# Redesigning a minibinder for a crustacean fibroblast growth factor

The target was a fibroblast growth factor from Eumalacostraca, possibly a single domain of the full protein. All structures and binding effects described here were computed, and none was measured in a laboratory.

Target sequence: MADCETCCSCWTCPHESSSDSDSGDEPPFPPGLMPVRNEGRSRETQRLNTPAVSSECISKPPSLRDTLLSHPQLSMRKQLFCMTGWNLSMHPDMRVRGTREHYSLHSIMEVRAVGKGEVQIRGVDSGLFLAMTKKGRLYGEPDEFKENTVFVETLSGAFYNYLSRKYAHFGWYVGIKKSGKPKRAHKTEYGQRAVQFLPRHPYPLG

Starting binder: MEEEIDEIEEILEKIKEKLEKKYKGKDVEIEAFRTSQNPPLLAIAINYDTKKKGKEESAVVVAKNIKELKKKLKEYLESI

In silico complex, binder last:
Amino acid sequence: MADCETCCSCWTCPHESSSDSDSGDEPPFPPGLMPVRNEGRSRETQRLNTPAVSSECISKPPSLRDTLLSHPQLSMRKQLFCMTGWNLSMHPDMRVRGTREHYSLHSIMEVRAVGKGEVQIRGVDSGLFLAMTKKGRLYGEPDEFKENTVFVETLSGAFYNYLSRKYAHFGWYVGIKKSGKPKRAHKTEYGQRAVQFLPRHPYPLG
Amino acid sequence: MEEEIDEIEEILEKIKEKLEKKYKGKDVEIEAFRTSQNPPLLAIAINYDTKKKGKEESAVVVAKNIKELKKKLKEYLESI
């Protein structure tokens, strides 16, 4: 039931001292769009040449009927779909952005509890943790113990919000703009579609 | 349940046709998924490019079951 109490010690709650890494601040993040390779449903046959690697993301595009009838799998892995139409993605170069590629390895995340109502979001492919700089920019942090990797996860209606724990006093949320670029945290606000997420099972479903 | 799903597929086809005519585009993409919430929800994302203005849009419909999904999709169809 209350998941936080069971996870508390398993993950060594991230009580990172301070931190700070400004390093994520300086280079302004680029456009953040990588709409290359739109999967185009016809990619289902390509799964063969993908040595199972991201192949779990490459299966044939499921029909609407199959999706609506499917049984959810028990998995720690999920994609975080923003109500602006983009899956959150976190790339090995530490950049965070939205993608519409259904089979992107960079959008597969594990959300783990690290305290009551508090989570870390780890990119499975990169091993990085979603984090926010003191200037309100999202990036992928390799150090899981930094305090800026912790977000307060709350459910509002059907949607989850991820408020930065470190910068909660500013009201800074994880957000993706309609353009697919990350939203600067000082422009985020509770109630915006850009900060509303649905967790989804990664393709293939099942 | 299959009748409801058949009706949903018809509604989605009408939505796709209406948006493609309105924006003269061929890039209306419709995606369905179940959320990993407990209980799971059903979601339909309708992405389309309003190429007249160079803007992309996304409409997302979320429902707890097939019946509610159909109702919300009908409402969306009427709104566009």

The starting design was an 80-residue minibinder with two helices and three strands. Its first helix lay against target L64, R65, L68 and L69, with binder D6 and E9 forming salt bridges to R65. On the strands, binder F33, A45 and V60 gathered around target F81, with F33 also reaching L198 and R200. A loop carrying binder S36 and Q37 met the target near A158 and P199, while binder E31, E56 and E57 paired with target R200, R100 and K178, respectively.

A script chose the substitutions, and each candidate was built on and compared with the current lead, the best design up to that point.

Candidate 1. The predicted binding outcome for S58→A, relative to the starting design, was a gain. This third-strand position hydrogen-bonded to target R193 through its backbone, so the bond survived the loss of the serine hydroxyl. The binder also shifted, and its N47 gained a hydrogen bond to target R100. A small nonpolar side chain may have let the strand settle more comfortably. This became the current lead.

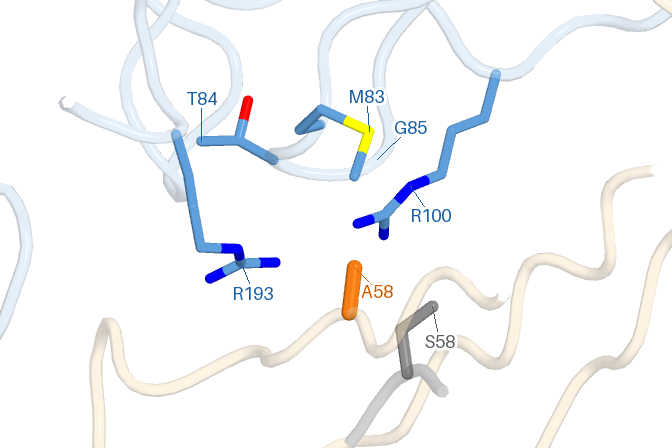
S58→A near target M83, T84, G85, R100 and R193, with the old side chain in gray, the new one in orange and target residues in blue. Only one of the repeated predictions is pictured each time, with dashes for its possible hydrogen bonds; a bond that most other predictions lack is treated as absent in the text.

Candidate 2. For the A32→S + V60→W variant, the interface was predicted to bind far worse. Binder A32 had rested on target L64 and T67, and V60 on target F81 and M83. Afterwards the complex could not be modelled with confidence, so there were no new contacts to interpret. Tryptophan may have been too large for the valine's space, or serine too polar beside a leucine. Neither was kept.

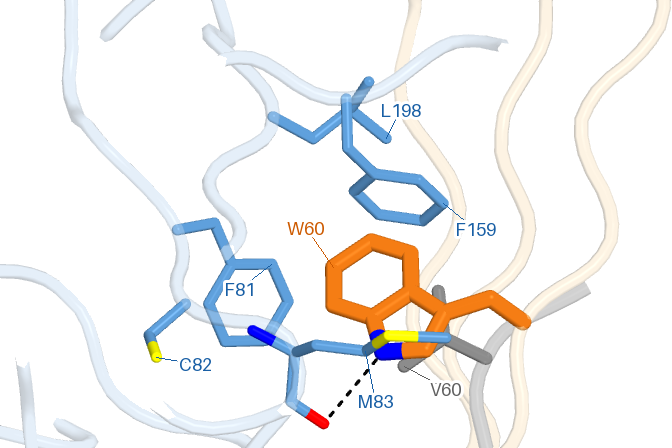
V60→W with target F81, C82, M83, F159 and L198.

Candidate 3. D27→N + E56→P stabilized the modelled complex. Binder position 27, in a loop, had no lasting contact with the target in either form. At position 56 on the third strand, glutamate's salt bridge to target R100 gave way to proline packing against target W86. Proline rings often sit well on aromatic faces, which makes this the likelier source of the gain, though the two changes were not separated. Both joined the current lead.

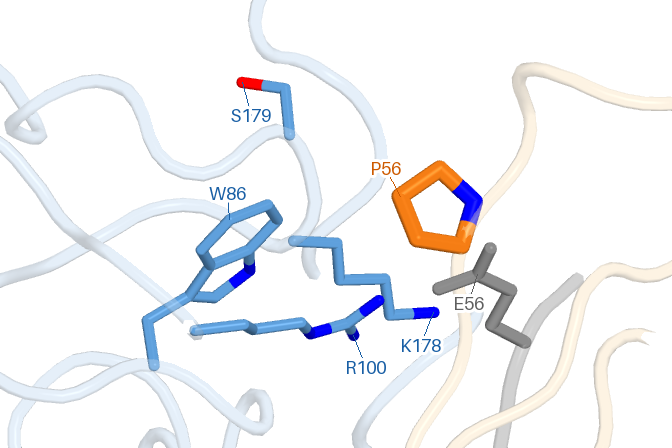
E56→P with target W86, R100, K178 and S179.

Candidate 4. The binder was changed by D6→Q + A58→D, and predicted binding declined. Glutamine at position 6 gave up the first helix's salt bridge from that site to target R65. At position 58, alanine had been lying against target T84, whereas aspartate formed a salt bridge with target R100 and a backbone hydrogen bond to R193. The binder moved, losing its N47 bond to target R100, its E31 bond to Y203 and its A32 contact with L64. The new charge pair apparently did not cover these losses, and the lead stood.

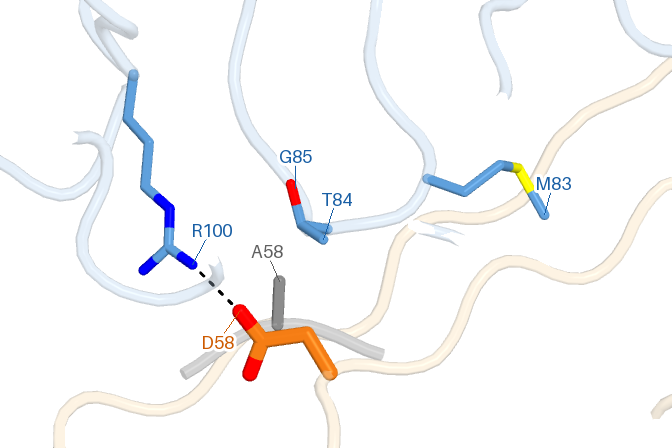
A58→D with target M83, T84, G85 and R100.

Candidate 5. What K55→Q + P56→K did to predicted binding was leave it about as it was. Binder K55 had made no stable contact, and glutamine only grazed target S17, S19 and K178. Lysine at position 56 still leaned on target W86, although binder E31 stopped packing against target H102. Lysine's long hydrocarbon stem can also cover an aromatic ring, suggesting that proline was not uniquely suited here. The lead kept K55 and P56.

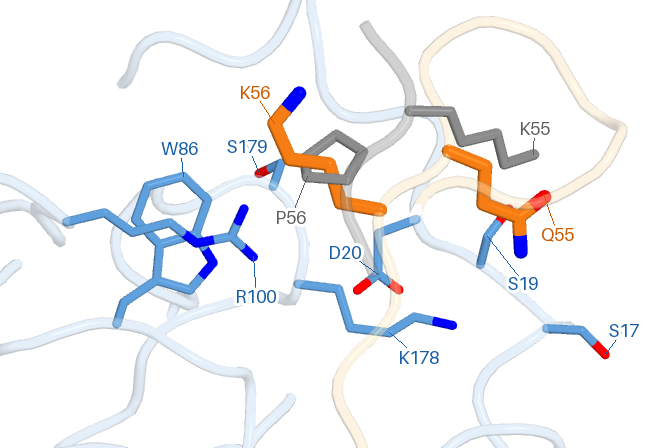
K55→Q and P56→K with target S17, S19, D20, W86, R100, K178 and S179.

Candidate 6. Against the current lead, E13→K + Q37→H came out as a predicted gain. Position 13 on the first helix stayed clear of the target. In the loop, histidine preserved glutamine's hydrogen bond to the backbone of target A158 and its contact with P199, while packing on A158 in place of Y160. As the binder shifted, its R34 traded a bond to the target L68 backbone for a backbone pairing with H201, its V62 reached target F159, and its T35 left target L198. A compact ring that can still hydrogen-bond may suit this spot, though the charge reversal at 13 could also have contributed. Both were carried forward.

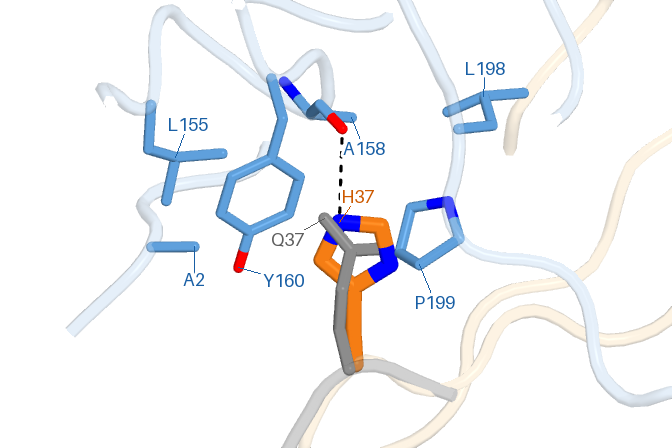
Q37→H with target A2, L155, A158, Y160, L198 and P199.

Candidate 7. The D6→N + A59→F variant was predicted to bind much like the current lead. Asparagine replaced the salt bridge to target R65 with a hydrogen bond. Binder A59 had only brushed target R193, and phenylalanine found no steady partner, while a shift brought binder E31 to pack against target R200. A neutral hydrogen bond seemed an adequate stand-in at position 6, and the added ring offered no evident benefit. Neither was adopted.

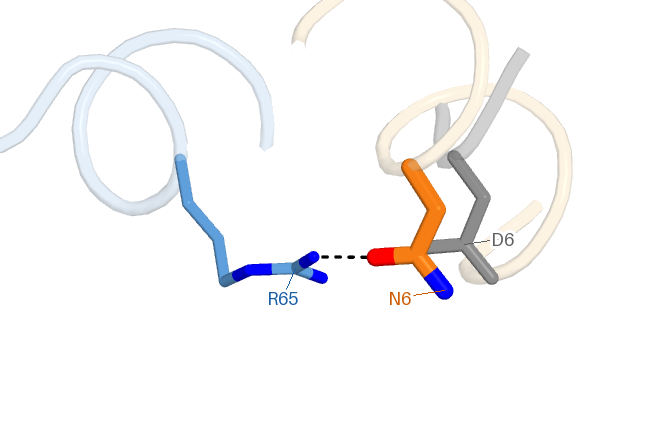
D6→N with target R65.

Candidate 8. A43→E + S79→N destabilized the modelled complex. Position 79 on the second helix stayed out of the interface. On the second strand, A43 had scarcely reached target L198, whereas glutamate pressed against it and formed a salt bridge with target R200. Binder E31 lost its own bridge to R200, and binder F33 came away from target F81 and L198. Despite new contacts from binder A32, R34 and T35, the glutamate appeared to have displaced more useful interactions than it supplied. The pair was dropped.

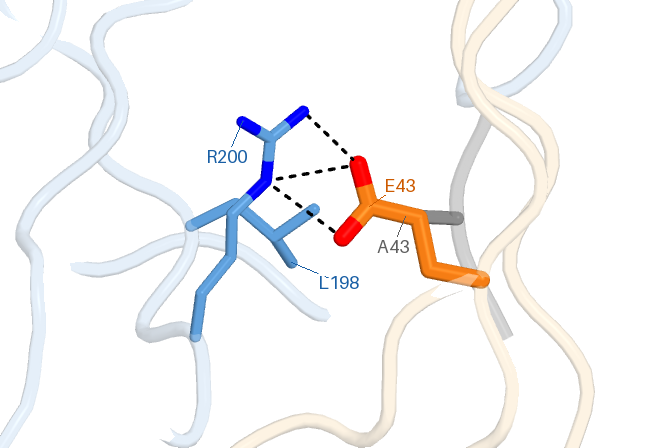
A43→E with target L198 and R200.

Candidate 9. The next change was M1→N + A58→G, and the predicted result was a decline. Binder M1 had covered target L69, which asparagine did not. Glycine lost alanine's packing on target T84 and its backbone bond to R193, pairing with the backbone of target W11 instead. In the shifted complex, binder T35 and S36 picked up contacts, but N47 lost target R100 and V62 lost F159. Both substitutions removed nonpolar surface, and glycine may also have loosened the strand. The lead was unchanged.

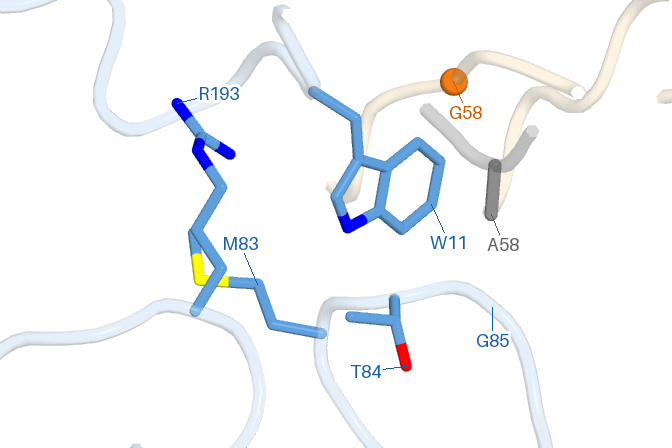
A58→G with target W11, M83, T84, G85 and R193.

Candidate 10. S36→F + H37→Y greatly weakened predicted binding. Both loop positions kept their hydrogen bonds to the target backbone. Phenylalanine extended beyond serine's contact with target H201 to S75, R77, K78 and P199, and tyrosine spread onto target L155, Y160 and L198. The binder shifted, its R34 regaining the target L68 backbone and its V62 leaving F159. The contacts alone did not explain so large a loss, though neighboring bulky rings may have strained the loop. Neither was retained.

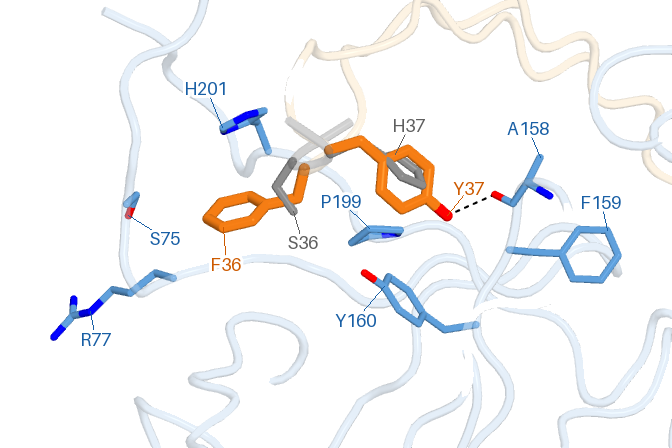
S36→F and H37→Y with target S75, R77, A158, F159, Y160, P199 and H201.

Candidate 11. For R34→P + S36→F, the predicted outcome was a large loss. On the first strand, R34 had hydrogen-bonded to the backbones of target S70 and H201. Proline, which has no hydrogen to donate, made neither bond and simply rested on target P72 and H201. Phenylalanine again filled the area around target S75, K78 and H201, while binder A32 and V62 lost their holds on target L64 and F159. Appearing in this setback and the previous one made F36 a suspect, but proline could also have distorted the strand. The lead stayed in place.

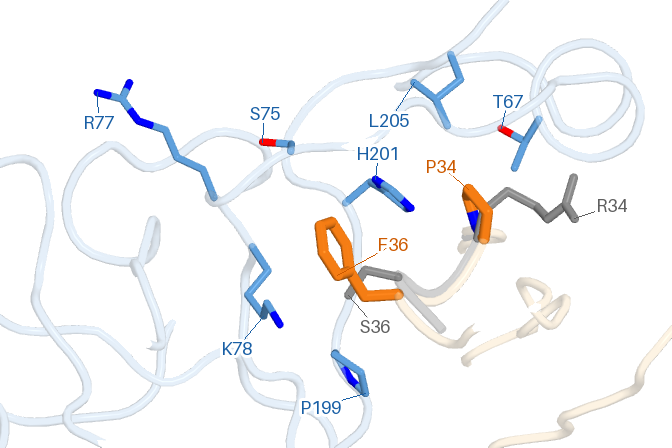
R34→P and S36→F with target T67, S75, R77, K78, P199, H201 and L205.

Candidate 12. With E9→S + R34→S, the interface was predicted to bind about the same. Serine at position 9 surrendered the salt bridge to target R65 and barely reached L64. Serine at 34 kept the backbone pairing with target H201 but let go of S70 and P72. Binder A32 and V62 also slipped off target L64 and F159. That all this cost so little suggested that neither long, charged side chain was essential. The candidate was not taken forward.

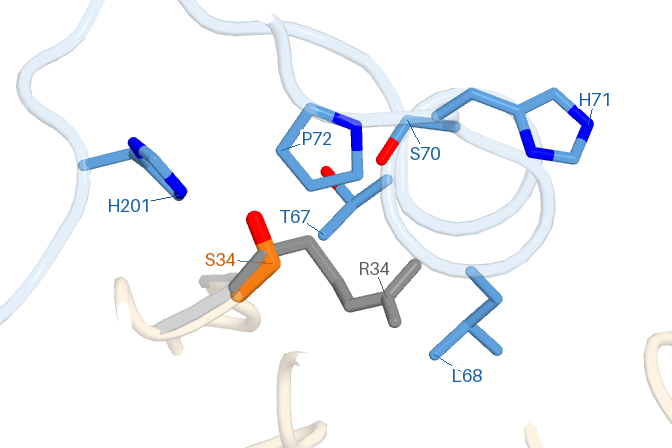
R34→S with target T67, L68, S70, H71, P72 and H201.

Candidate 13. A32→H + A45→V made the modelled complex less stable. Histidine kept alanine's contacts with target L64 and T67, added hydrogen bonds to both and reached S63. Valine sat on target F81, as alanine had. The binder moved, gaining contacts around target T67 and L68, but its F33 lost target L198 and its N47 lost R100. Extra bulk at these close-fitting strand positions may have levered other parts of the interface apart. Both alanines stayed.

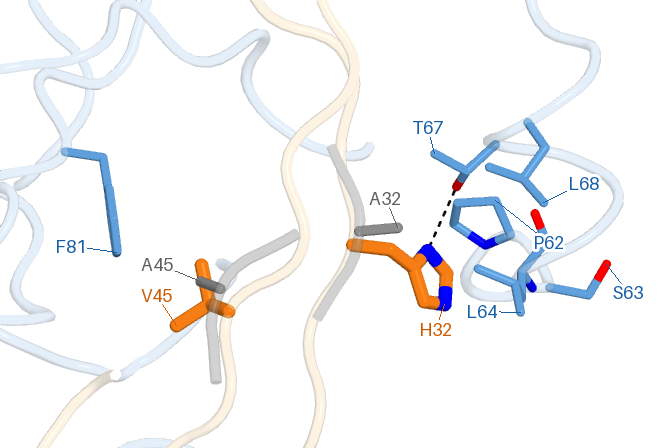
A32→H and A45→V with target P62, S63, L64, T67, L68 and F81.

Candidate 14. The binder next received L69→F, and predicted binding declined. This second-helix leucine had only skimmed target L68, and phenylalanine packed against it more fully. The binder shifted, its R34 bonding to the backbones of target T67 and L68 and its E9 losing the bridge to R65. Since candidate 12 had tolerated losing that bridge, the contacts gave no clear explanation. The larger ring may have disturbed the binder's own packing, and leucine was kept.

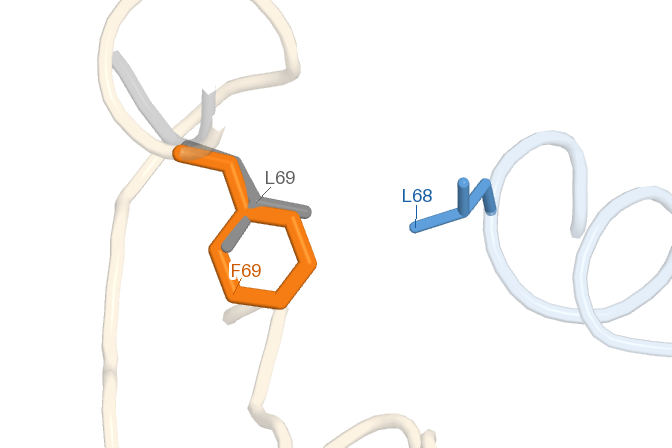
Binder L69→F with target L68.

Candidate 15. The effect of L12→I + E57→M was to weaken predicted binding. Isoleucine on the first helix maintained leucine's contact with target L64. On the third strand, E57 had both packed against target K178 and formed a salt bridge with it, whereas methionine made no lasting contact. Losing that pairing was the most visible cause, although the binder also shifted and isoleucine is less favorable in a helix. Neither substitution was kept.

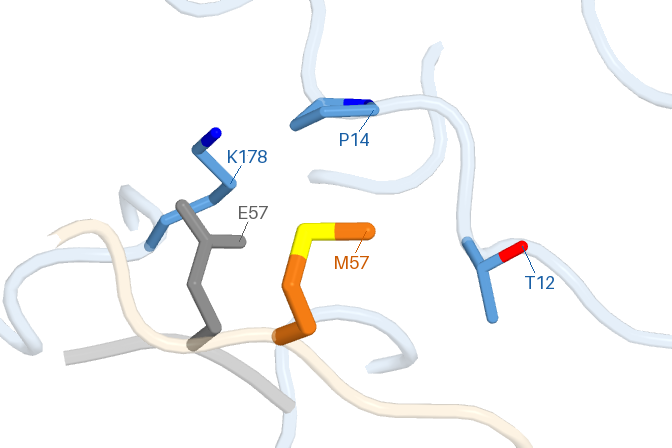
E57→M with target T12, P14 and K178.

Candidate 16. Compared with the current lead, R34→K + S36→M was a predicted gain. Lysine kept arginine's bond to the target S70 backbone and its contact with P72, added packing on L68 and lost the backbone pairing with H201. Methionine preserved serine's backbone bond to target P199 and spread across S75, K78, P199, R200 and H201. Binder T35 returned to target L198 and P56 reached S179, while P40 and V62 lost contacts. Methionine covered much the same surface as phenylalanine had, so its flexibility may have allowed an easier fit, though its contribution could not be separated from lysine's. Both were kept.

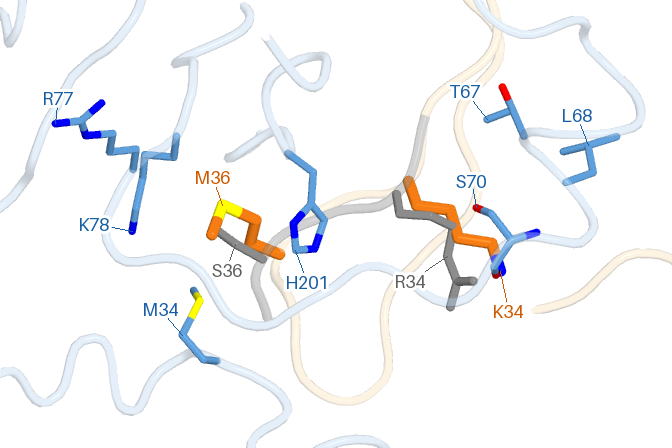
R34→K and S36→M with target M34, T67, L68, S70, R77, K78 and H201.

Candidate 16 was the best design overall, carrying E13→K + D27→N + R34→K + S36→M + Q37→H + E56→P + S58→A. It was predicted to bind far better than the starting design, and its interface was modelled with confidence.

Final binder: MEEEIDEIEEILKKIKEKLEKKYKGKNVEIEAFKTMHNPPLLAIAINYDTKKKGKPEAAVVVAKNIKELKKKLKEYLESI

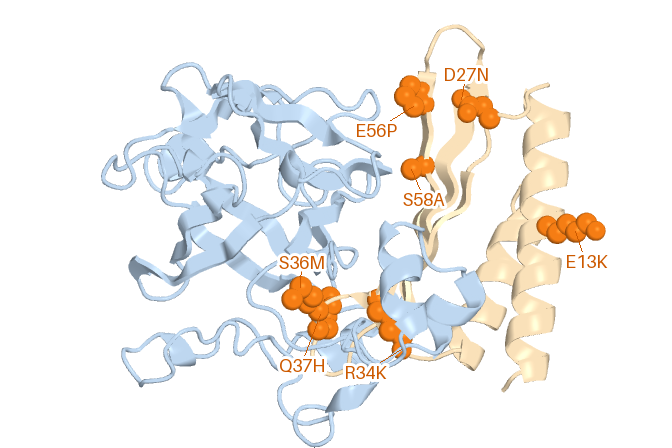
The final complex, with the target in pale blue, the binder in pale orange and side chains that differ from the start as orange spheres.

For this target, the predictions favored a close nonpolar fit at two patches. Binder F33, A45 and V60 covered target F81, with F33 extending to L198 and V60 to M83. Binder I5, L12, A32, L42 and I66 held the target helix spanning L64 to L69. Around these patches, the favored choices were flexible methionine at binder position 36 alongside lysine at 34, histidine at 37 bonding to the target A158 backbone, a side chain at 56 that could lie on target W86, and alanine at 58. Of these, only A58 was tested alone. Glutamates at binder 31 and 57, facing target R200 and K178, looked worth preserving, as did the bond from N47 to target R100, while either salt bridge to target R65 seemed individually dispensable.

The predictions argued against phenylalanine at binder position 69 and, less directly because they came in pairs, against phenylalanine at 36, proline at 34, extra bulk at 32, 45 or 60, an acid at 43, and aspartate or glycine at 58. Added contacts alone were a poor guide, and the favored designs were those that gained them while leaving binder F33 seated on target F81 and L198.